# Fitting a nanobody to the ribonuclease P protein component

The nanobody covers a surface of the ribonuclease P protein component made of a helix bearing two phenylalanines, neighbouring strands with hydrophobic side chains, and loops rich in lysine and arginine.

Target sequence: MSNTVPTTPNARFTKEQRLLTPTAFREVFDAPERKLHQSHLMAFVRTNTHEQPRVGMAITKRKVPTAVTRNLIKRQIREQFRVKAFSLENKDVVFIIKNSVKGLSNKELKTEINNIFKKIEKK

Starting nanobody: QLQLVESGGGLVQAGGSMRLSCAASGSFDLAIWGWHRQAPGKQRELVAAIIDDITAYDDSVKGRFTISRDNTKNTVYLQMNSLKVEDTAVYYCARDDFKRPGTWDYWGQGTQVTVSS

Folding the sequences together gives this model.
């Protein structure tokens, strides 16, 4: 009998918790349940048929020209996703950078990402 | 107000090819472009999408359809190869500029594609 529930979320980021395929992007774009906006970022959200959350990112060169900045954004999304994965249940989340992040501080970027995840958790 | 103009539909024999075009009369800002289709008696479905250089396809068209864009003309294309009778549908261009919750922002009028056996 398993009465032991982990007191801390599993913070590891696995392949199954990543929206890496074009098919996964299509599914979220076709039938999004929610579009969650911040000033520079937004996310499409839908319930998936998998047993865990997945995250994807559309971080285009057009909106984020430098690779260093694109990688920074990817790391921050992945880190926050990893920490919150258990509270996201079976949601697919695709982040989109909709406006230039030129002049946006790392703290402001982290806040926008956090606000999106909080809205998903409160669903 | 942004308008989407589709062209290129018509009648084609199974195994043939057809190219659809969709031009926007406005914003060149980042957007998701999508080709949707609706067959008789079925719900409209997204078959291909593109945002900048990132593409996505429904499994039923993967390897046969290619979505592409030309930013200089504010136009997206759907190249459809190895067409099957089940590809018969009204094809709609759509564009999402991330302005409205729950739906895509702009839709074309649709163009009929008919694939004969």
């Amino acid at each position: 009998m398993s009465n032991t529930v982990p007191t801390t979320p599993n913070a590891r980021f696995t392949k199954e918790q990543r929206l890496l395929t074009p098919t996964a992007f299509r599914e979220v774009f076709d039938a999004p349940e929610r579009k969650l906006h911040q000033s520079h970022l937004m996310a499409f959200v839908r319930t998936n048929t998998h047993e865990q959350p997945r995250v994807g990112m559309a971080i285009t060169k057009r909106k984020v020209p430098t690779a260093v900045t694109r990688n920074l954004i990817k790391r921050q999304i992945r880190e926050q996703f990893r920490v919150k994965a258990f509270s996201l249940e079976n949601k697919d989340v695709v982040f989109i950078i909709k406006n230039s992040v030129k002049g946006l501080s790392n703290k402001e970027l982290k806040t926008e990402i956090n606000n999106i995840f909080k809205k998903i958790e409160k669903k | 107000q942004l308008q989407l103009v589709e062209s290129g539909g018509g009648l084609v024999q199974a195994g043939g090819s057809m190219r659809l075009s969709c031009a926007a009369s406005g914003s060149f800002d980042l957007a998701i472009w999508g080709w949707h289709r609706q067959a008789p008696g079925k719900q409209r479905e997204l078959v291909a999408a593109i945002i900048d250089d990132i593409t996505a396809y429904d499994d039923s068209v993967k390897g046969r359809f290619t979505i592409s864009r030309d930013n200089t003309k504010n136009t997206v294309y759907l190249q459809m190869n190895s067409l099957k009778v089940e590809d018969t549908a009204v094809y709609y261009c759509a564009r999402d500029d991330f302005k409205r919750p729950g739906t895509w922002d702009y839709w074309g009028q649709g163009t009929q594609v008919t694939v004969s056996s």

All structures and changes in binding here come from a computer model's assessment of predicted interfaces, not from measurement. Numbering is sequential along each chain, with no antibody scheme. Target residues are marked as such; all others belong to the binder. Each mutant is built on and compared with the template, the best design so far.

## 1. F28R/L30G/I54R/A56G

In CDR1, Phe28's backbone hydrogen-bonds to target Arg62 and Leu30 touches target Lys63. In CDR2, Ile54 meets target Ala58 and Ala56 the target helix. What do two arginines and two glycines do here?

The mutant ranks far worse and cannot be placed reliably. Glycines may loosen the loops, while arginines approach an already positive surface.

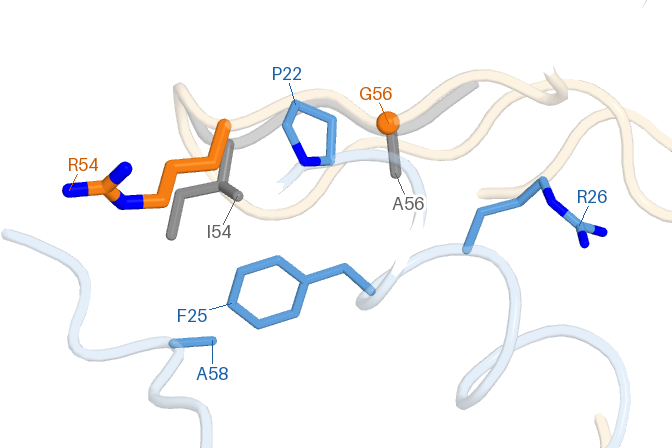
I54R/A56G is overlaid on the template's pose near target Pro22, Phe25, Arg26 and Ala58, with old side chains gray, new ones orange and target residues blue. The close-ups each come from a single predicted structure, whose polar contacts are dashed; the text counts only contacts that most of the models share.

## 2. F28S/F98L/K99E

Phe28 bonds to target Arg62. In CDR3, Phe98 bonds to target His37 and covers target Met42, Phe44 and Ile96, while Lys99 lacks a steady partner. How does replacing them rank?

It ranks better, and the mutant becomes the template. Ser28 keeps the backbone bond, Leu98 retains the hydrophobic contacts without the histidine bond, and Glu99 forms a salt bridge with target Lys98. The charge reversal plausibly helps, though its share is not isolated.

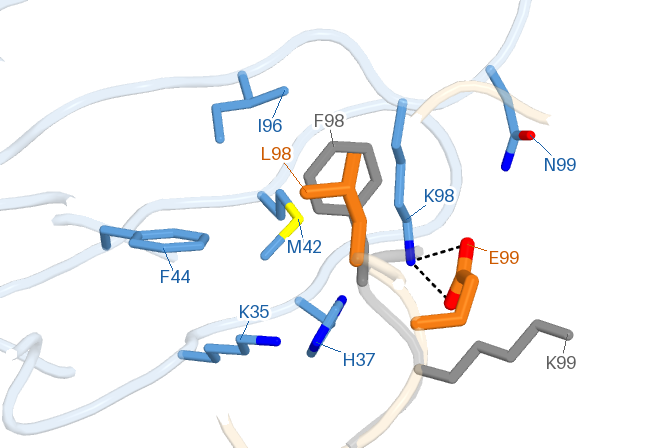
F98L/K99E is shown with target Met42, Phe44, Ile96 and Lys98.

## 3. I51L/G102K

Ile51 in CDR2 now rests against target Phe29, and Gly102 in CDR3 bonds through its backbone to target Lys35. What follows from leucine and lysine?

The predicted effect is positive, and both are carried forward. Leu51 shifts to target Thr60 and Ile96, Lys102 keeps the backbone bond, and Asp52 trades a hydrogen bond with target Arg62 for a salt bridge. Leucine's different branching may seat CDR2 more comfortably.

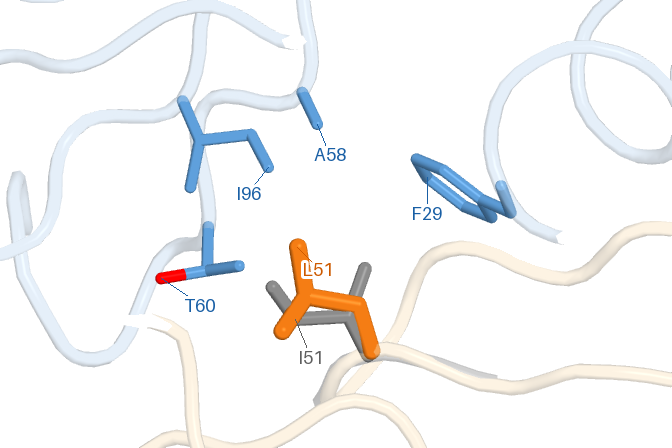
I51L appears among target Phe29, Ala58, Thr60 and Ile96.

## 4. A31D/I54F/D97N/T103A

Ile54 touches target Ala58 and Ile59, and Thr103 target Pro32; Ala31 and Asp97 have no steady contacts. How does this combination fare?

It is predicted to be beneficial and becomes the template. Phe54 reaches target Phe25, Phe29 and Ala58, and Asn97's backbone bonds to target Lys35. Ala103 keeps the proline contact, while Asp31 stays unengaged. Aromatic packing against the helix is a likely contributor.

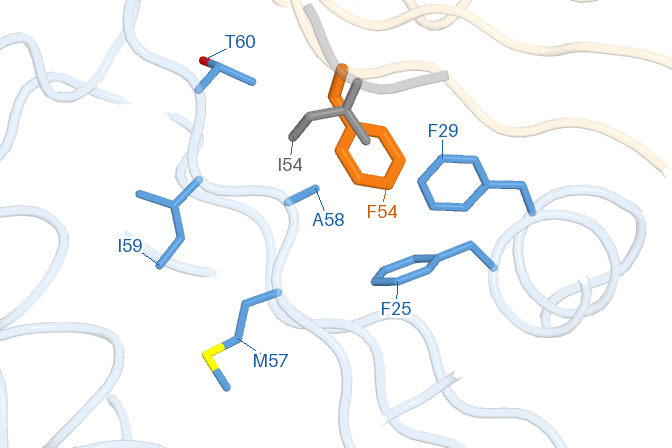
I54F is drawn beside target Phe25, Phe29 and Ala58.

## 5. L30D/V47E/D53Y/D96L

Leu30 now touches target Lys98, Asp53 holds target Thr60 and Lys61, and Asp96 pairs with target Lys35. Framework Val47 has no partner. What does relocating the acids do?

The effect is predicted to be strongly negative. Asp30 gains salt bridges to target Arg62 and Lys63, but Tyr53 only grazes target Thr60, and Leu96 exchanges its salt bridge for contact with target Phe44. Where the acids sit seems to matter.

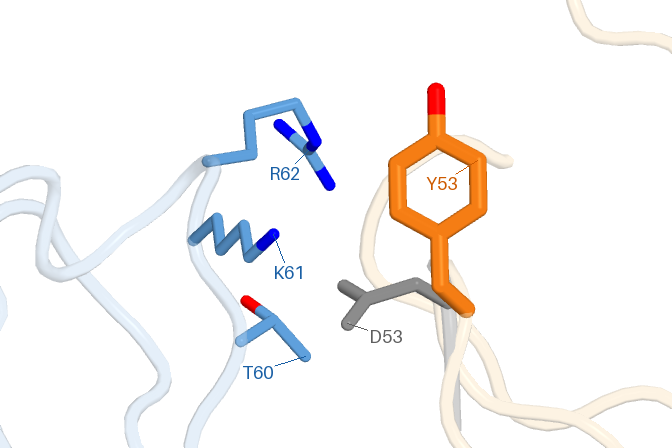
D53Y is shown by target Thr60, Lys61 and Arg62.

## 6. L30I/D96G/E99R/W104S

Leu30 and Glu99 contact target Lys98, Asp96 pairs with target Lys35, and Trp104 bonds to the backbone of target Phe29 and Asp30. What happens when all four change?

The set is predicted to be highly deleterious, with no dependable binding geometry. Removing two acids and tryptophan's ring NH probably unfastens CDR3.

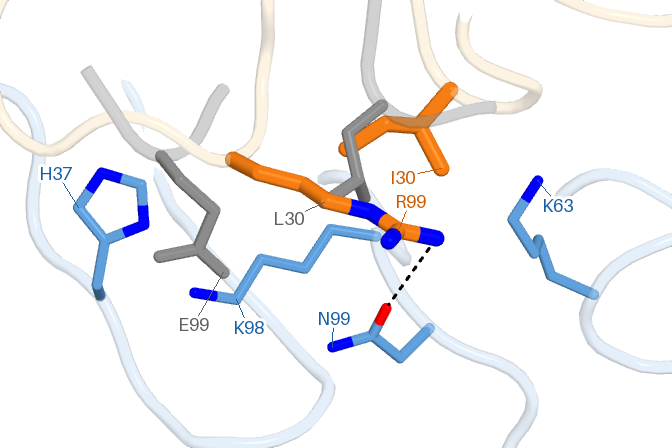
E99R/L30I appears with target His37, Lys63, Lys98 and Asn99.

## 7. V47E/D52Y/D53T/D96W

Asp52 and Asp53 engage the target loop from Thr60 to Lys63, Asp96 pairs with target Lys35, and Val47 is unengaged. How do three uncharged replacements and a framework acid compare?

They rank far worse, and the binder's placement is uncertain. Lost charge complementarity and added bulk could both contribute.

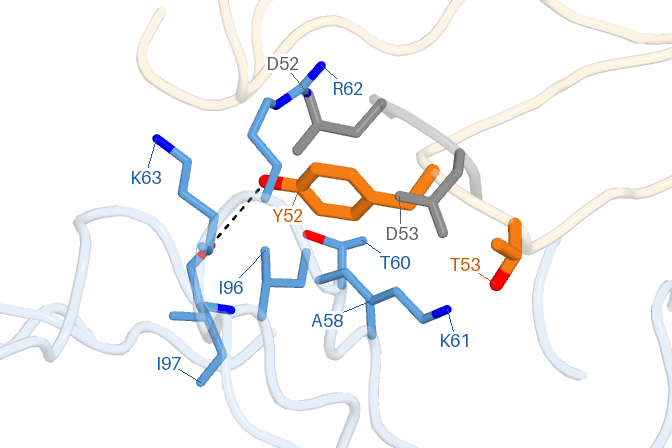
D52Y/D53T is drawn along target Thr60, Lys61, Arg62 and Lys63.

## 8. L98F/R100D

Leu98 lies against target Met42, Phe44, Ile96 and Lys98; Arg100's backbone bonds to target Lys35. What comes of restoring phenylalanine and reversing a charge?

The predicted effect is large and negative. Phe98 shifts toward target His37 and Asp100 keeps the backbone bond, while Asp53 loses its loop contacts. A change in CDR3 may therefore disturb CDR2.

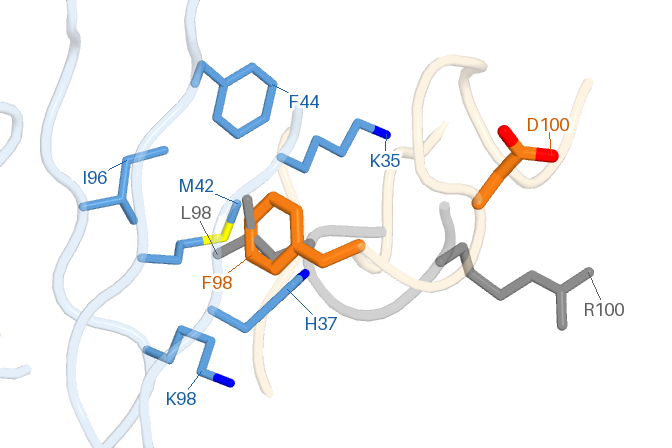
L98F/R100D is shown with target Lys35, His37, Met42 and Phe44.

## 9. D29Y/I32D/A56D/R100L

Asp29 contacts target Lys63, Ile32 target Phe44, and Arg100 target Lys35; Ala56 skims the target helix. Where does this mutant rank?

It ranks far worse, yielding no trustworthy complex. The aspartates at 32 and 56 would face phenylalanines, where burying a charge is probably costly.

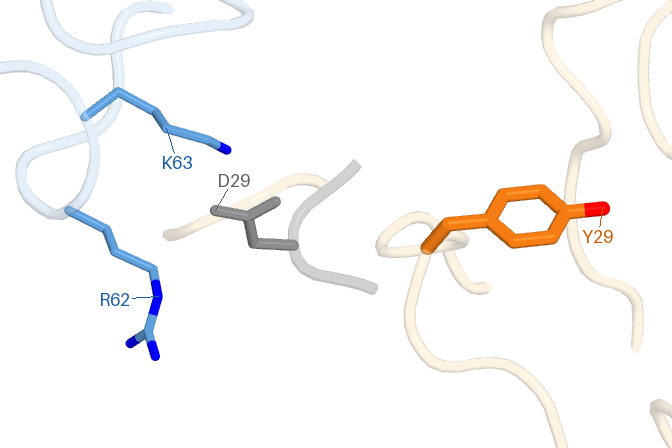
D29Y is overlaid on the template's pose beside target Arg62 and Lys63.

## 10. L30F/D96I/L98R

Leu30 meets target Lys98, Asp96 pairs with target Lys35, and Leu98 covers the target's hydrophobic strands. What is expected of these substitutions?

Together they are predicted to be strongly deleterious, and the pose is unresolved. Arginine likely suits the nonpolar patch poorly, and isoleucine cannot form a salt bridge.

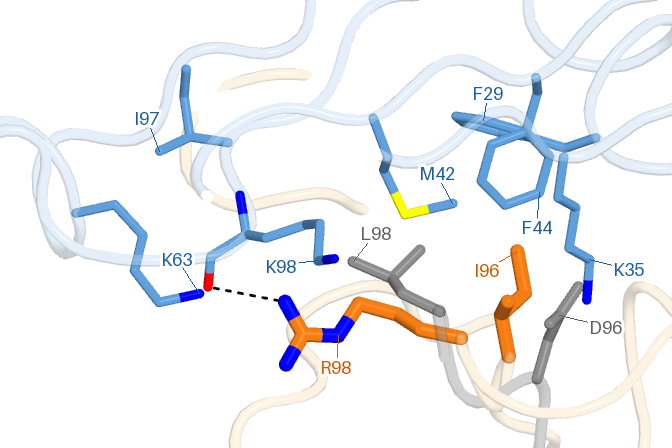
L98R/D96I appears near target Lys35, Met42, Phe44 and Lys98.

## 11. N97T/A103S

Asn97's backbone bonds to target Lys35, and Ala103 touches target Pro32. What do two small hydroxyl side chains change?

The mutant ranks far worse. Ser103 keeps its contact, but Thr97 disengages and Asp53 releases the target loop. Branched threonine may reshape CDR3, although the local contacts hardly explain so large a drop.

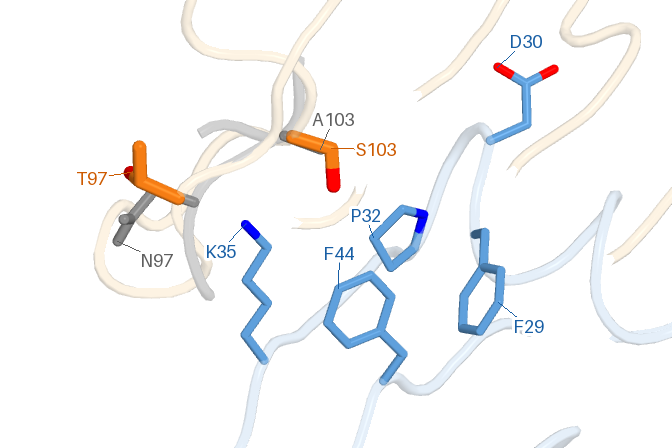
A103S/N97T is drawn with target Pro32 and Lys35.

## 12. D52H/A56L/E99Q

Asp52 and Glu99 form salt bridges with target Lys63 and Lys98, respectively, and Ala56 brushes the target helix. What is the net result of replacing them?

It is predicted to be neutral, so the template stays. His52 still touches target Thr60 and Arg62, Gln99 hydrogen-bonds to target Lys98, and Leu56 meets target Arg26 and Phe29. This packing, plus a new bridge from Asp29 to target Lys63, may offset the lost charges.

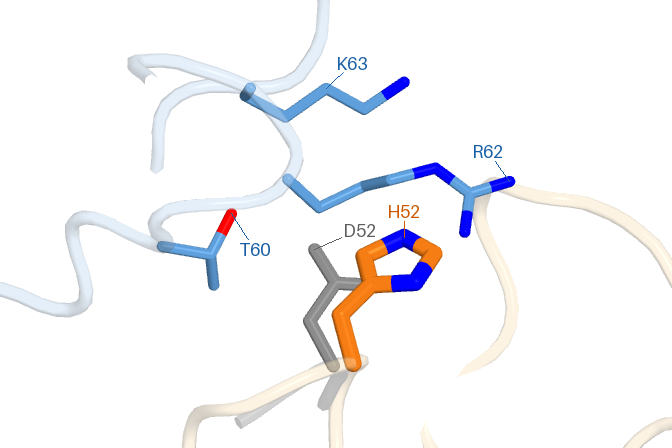
D52H is shown beside target Thr60, Arg62 and Lys63.

## 13. D29E/D53K/L98I/P101D

Asp29 and Asp53 hold the target's basic loop, Leu98 covers its strands, and Pro101 grazes target Lys35. How does this set compare?

Its predicted effect is strongly negative. Glu29 bridges to target Lys63 and Asp101 remains peripheral, but Ile98 loses target Ile96 and Lys98. Lys53 finds no partner, perhaps repelled by the loop.

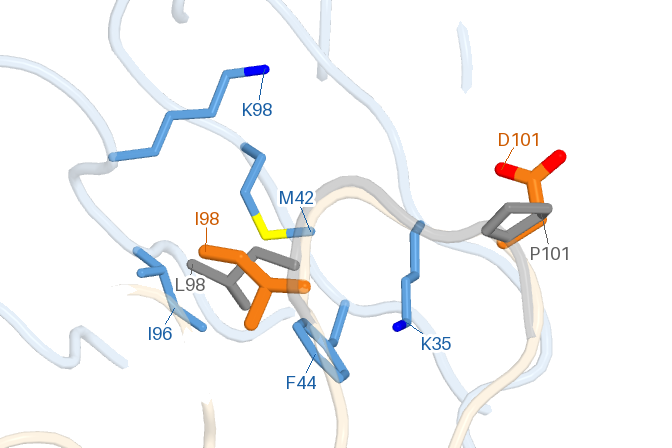
L98I/P101D appears with target Lys35, Met42, Phe44 and Ile96.

## 14. L30Q/I32T/V47D/L98T

Leu30 touches target Lys98, Ile32 and Leu98 share target Phe44, and Val47 is unengaged. What if all become polar?

The result ranks far worse. Gln30 and Asp47 lack partners, and Thr32 only brushes target Phe29. Thr98 bonds to target His37 but packs against target Phe44 alone. Reduced hydrophobic burial is the likely cost.

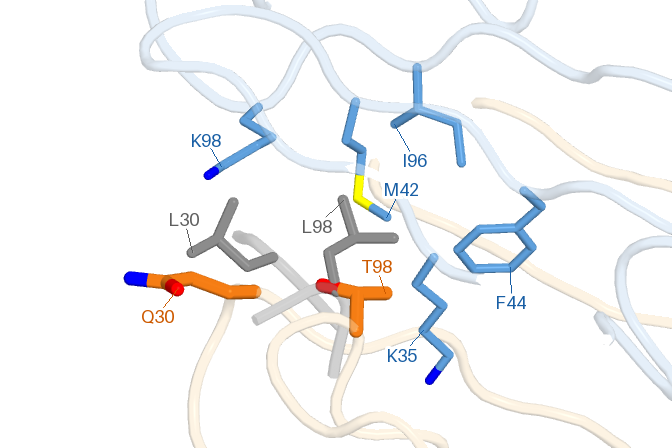
L98T/L30Q is drawn near target Met42, Phe44, Ile96 and Lys98.

## 15. L98F/R100S/W104L

Leu98 covers the target strands, Arg100 bonds to target Lys35, and Trp104 bonds to the target helix's backbone. How does this altered CDR3 fare?

It is predicted to be very deleterious. Ser100 preserves the backbone bond, but Phe98 and Leu104 make only glancing contacts. Leucine's side chain cannot donate tryptophan's hydrogen bonds, which probably compounds the lost packing.

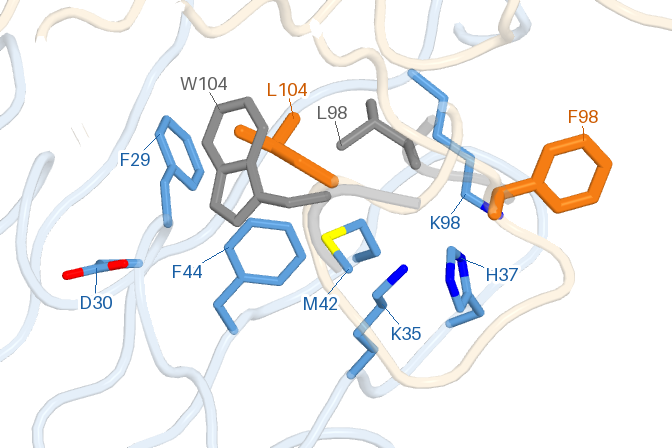
L98F/W104L is shown with target Phe29, Asp30, Lys35 and His37.

## 16. L30E/L98W

Both leucines touch target Lys98, and Leu98 also spans the target strands. What do an acid and a larger ring bring?

A large negative effect is predicted. Trp98 keeps leucine's partners and adds a backbone bond to target His37, yet Glu30 is unengaged, and Asp29 and Asp53 lose hydrogen bonds. The bulky ring may displace the other loops.

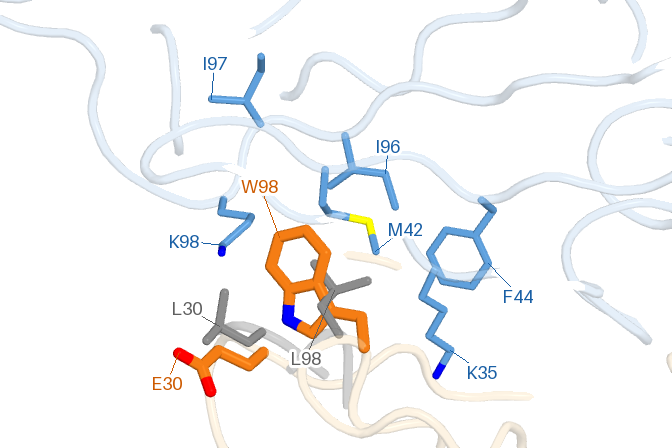
L98W/L30E appears among target Met42, Phe44, Ile96 and Lys98.

## 17. D29E/L30K/I32V/K102R

Asp29, Leu30 and Ile32 contact target Lys63, Lys98 and Phe44, respectively, while Lys102 skims target Lys35. Where do these substitutions lead?

The mutant ranks worse. Glu29 bridges to target Arg62, Lys30 bonds to target Asn99, Val32 moves to target Phe29, and Arg102 stays marginal. The new polar contacts apparently fail to repay the lost packing.

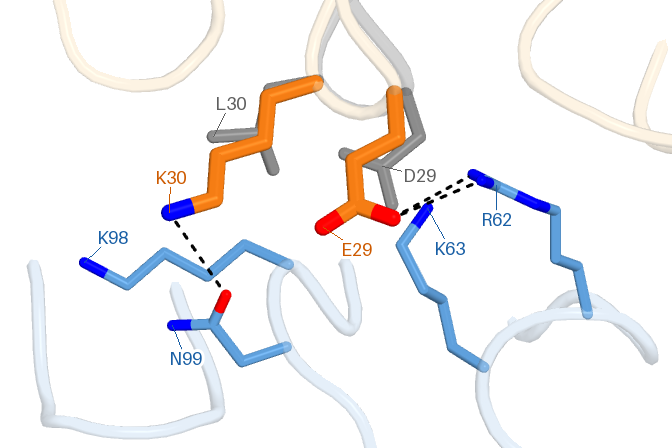
D29E/L30K is drawn with target Arg62, Lys63, Lys98 and Asn99.

## 18. L51I/F54V/L98F

Leu51 now touches the target only lightly, Phe54 meets target Phe25, Phe29 and Ala58, and Leu98 covers the strands. What does exchanging hydrophobic shapes do?

The exchange ranks far worse. Ile51 contacts target Phe29 and Ile96 and Phe98 keeps leucine's partners, but Val54 loses target Phe29, and Asp29 and Asp53 lose hydrogen bonds. Shape seems to matter beyond hydrophobicity.

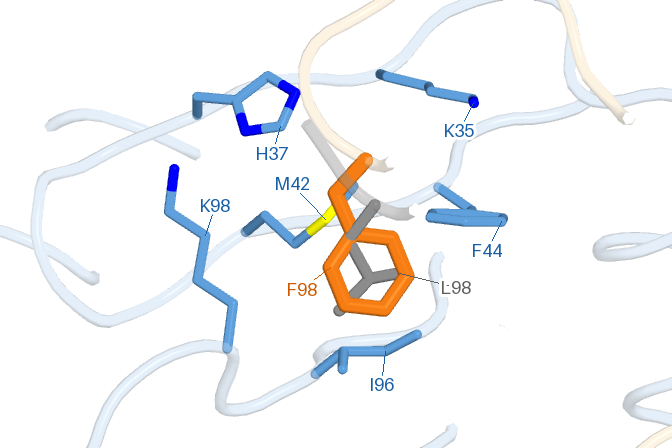
L98F is shown against target His37, Met42, Phe44 and Ile96.

## What this target wants from a binder

Mutant 4 is the best overall, ranking far better than the start with a confidently predicted interface. It carries F28S/A31D/I51L/I54F/D97N/F98L/K99E/G102K/T103A.

Final sequence: QLQLVESGGGLVQAGGSMRLSCAASGSSDLDIWGWHRQAPGKQRELVAAILDDFTAYDDSVKGRFTISRDNTKNTVYLQMNSLKVEDTAVYYCARDNLERPKAWDYWGQGTQVTVSS

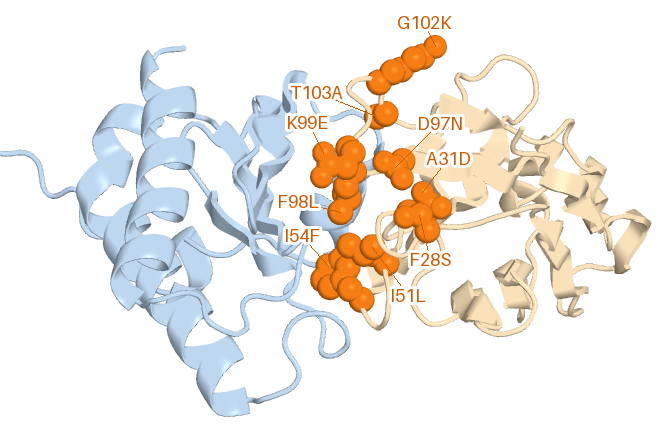
The whole final complex shows the target in pale blue, the binder in pale orange and side chains that differ from the start as orange spheres.

Substitutions always come in groups here, so preferences at single positions are inferences. The predictions favor a hydrophobic centre: an aromatic residue at 54 against target Phe25 and Phe29, isoleucine at 32 against target Phe44, and leucine at 98 on target Met42, Phe44 and Ile96. Every mutant that replaces Leu98 ranks far worse.

Around that centre, they favor acids facing basic regions, especially Asp96 at target Lys35 and Asp53 at target Thr60 and Lys61. Asp53 loses contacts in every sharply worse mutant that can be placed. Asp52 and Glu99 add salt bridges, though polar substitutes are tolerated alongside A56L. Asn97 and Trp104 supply hydrogen bonds, while Leu46, Asp58 and Asp59, never varied, hold the target helix.

The predictions disfavor charged or polar residues in the hydrophobic centre, positive side chains facing the basic loops, and new contacts gained at the expense of those in the binder's other loops.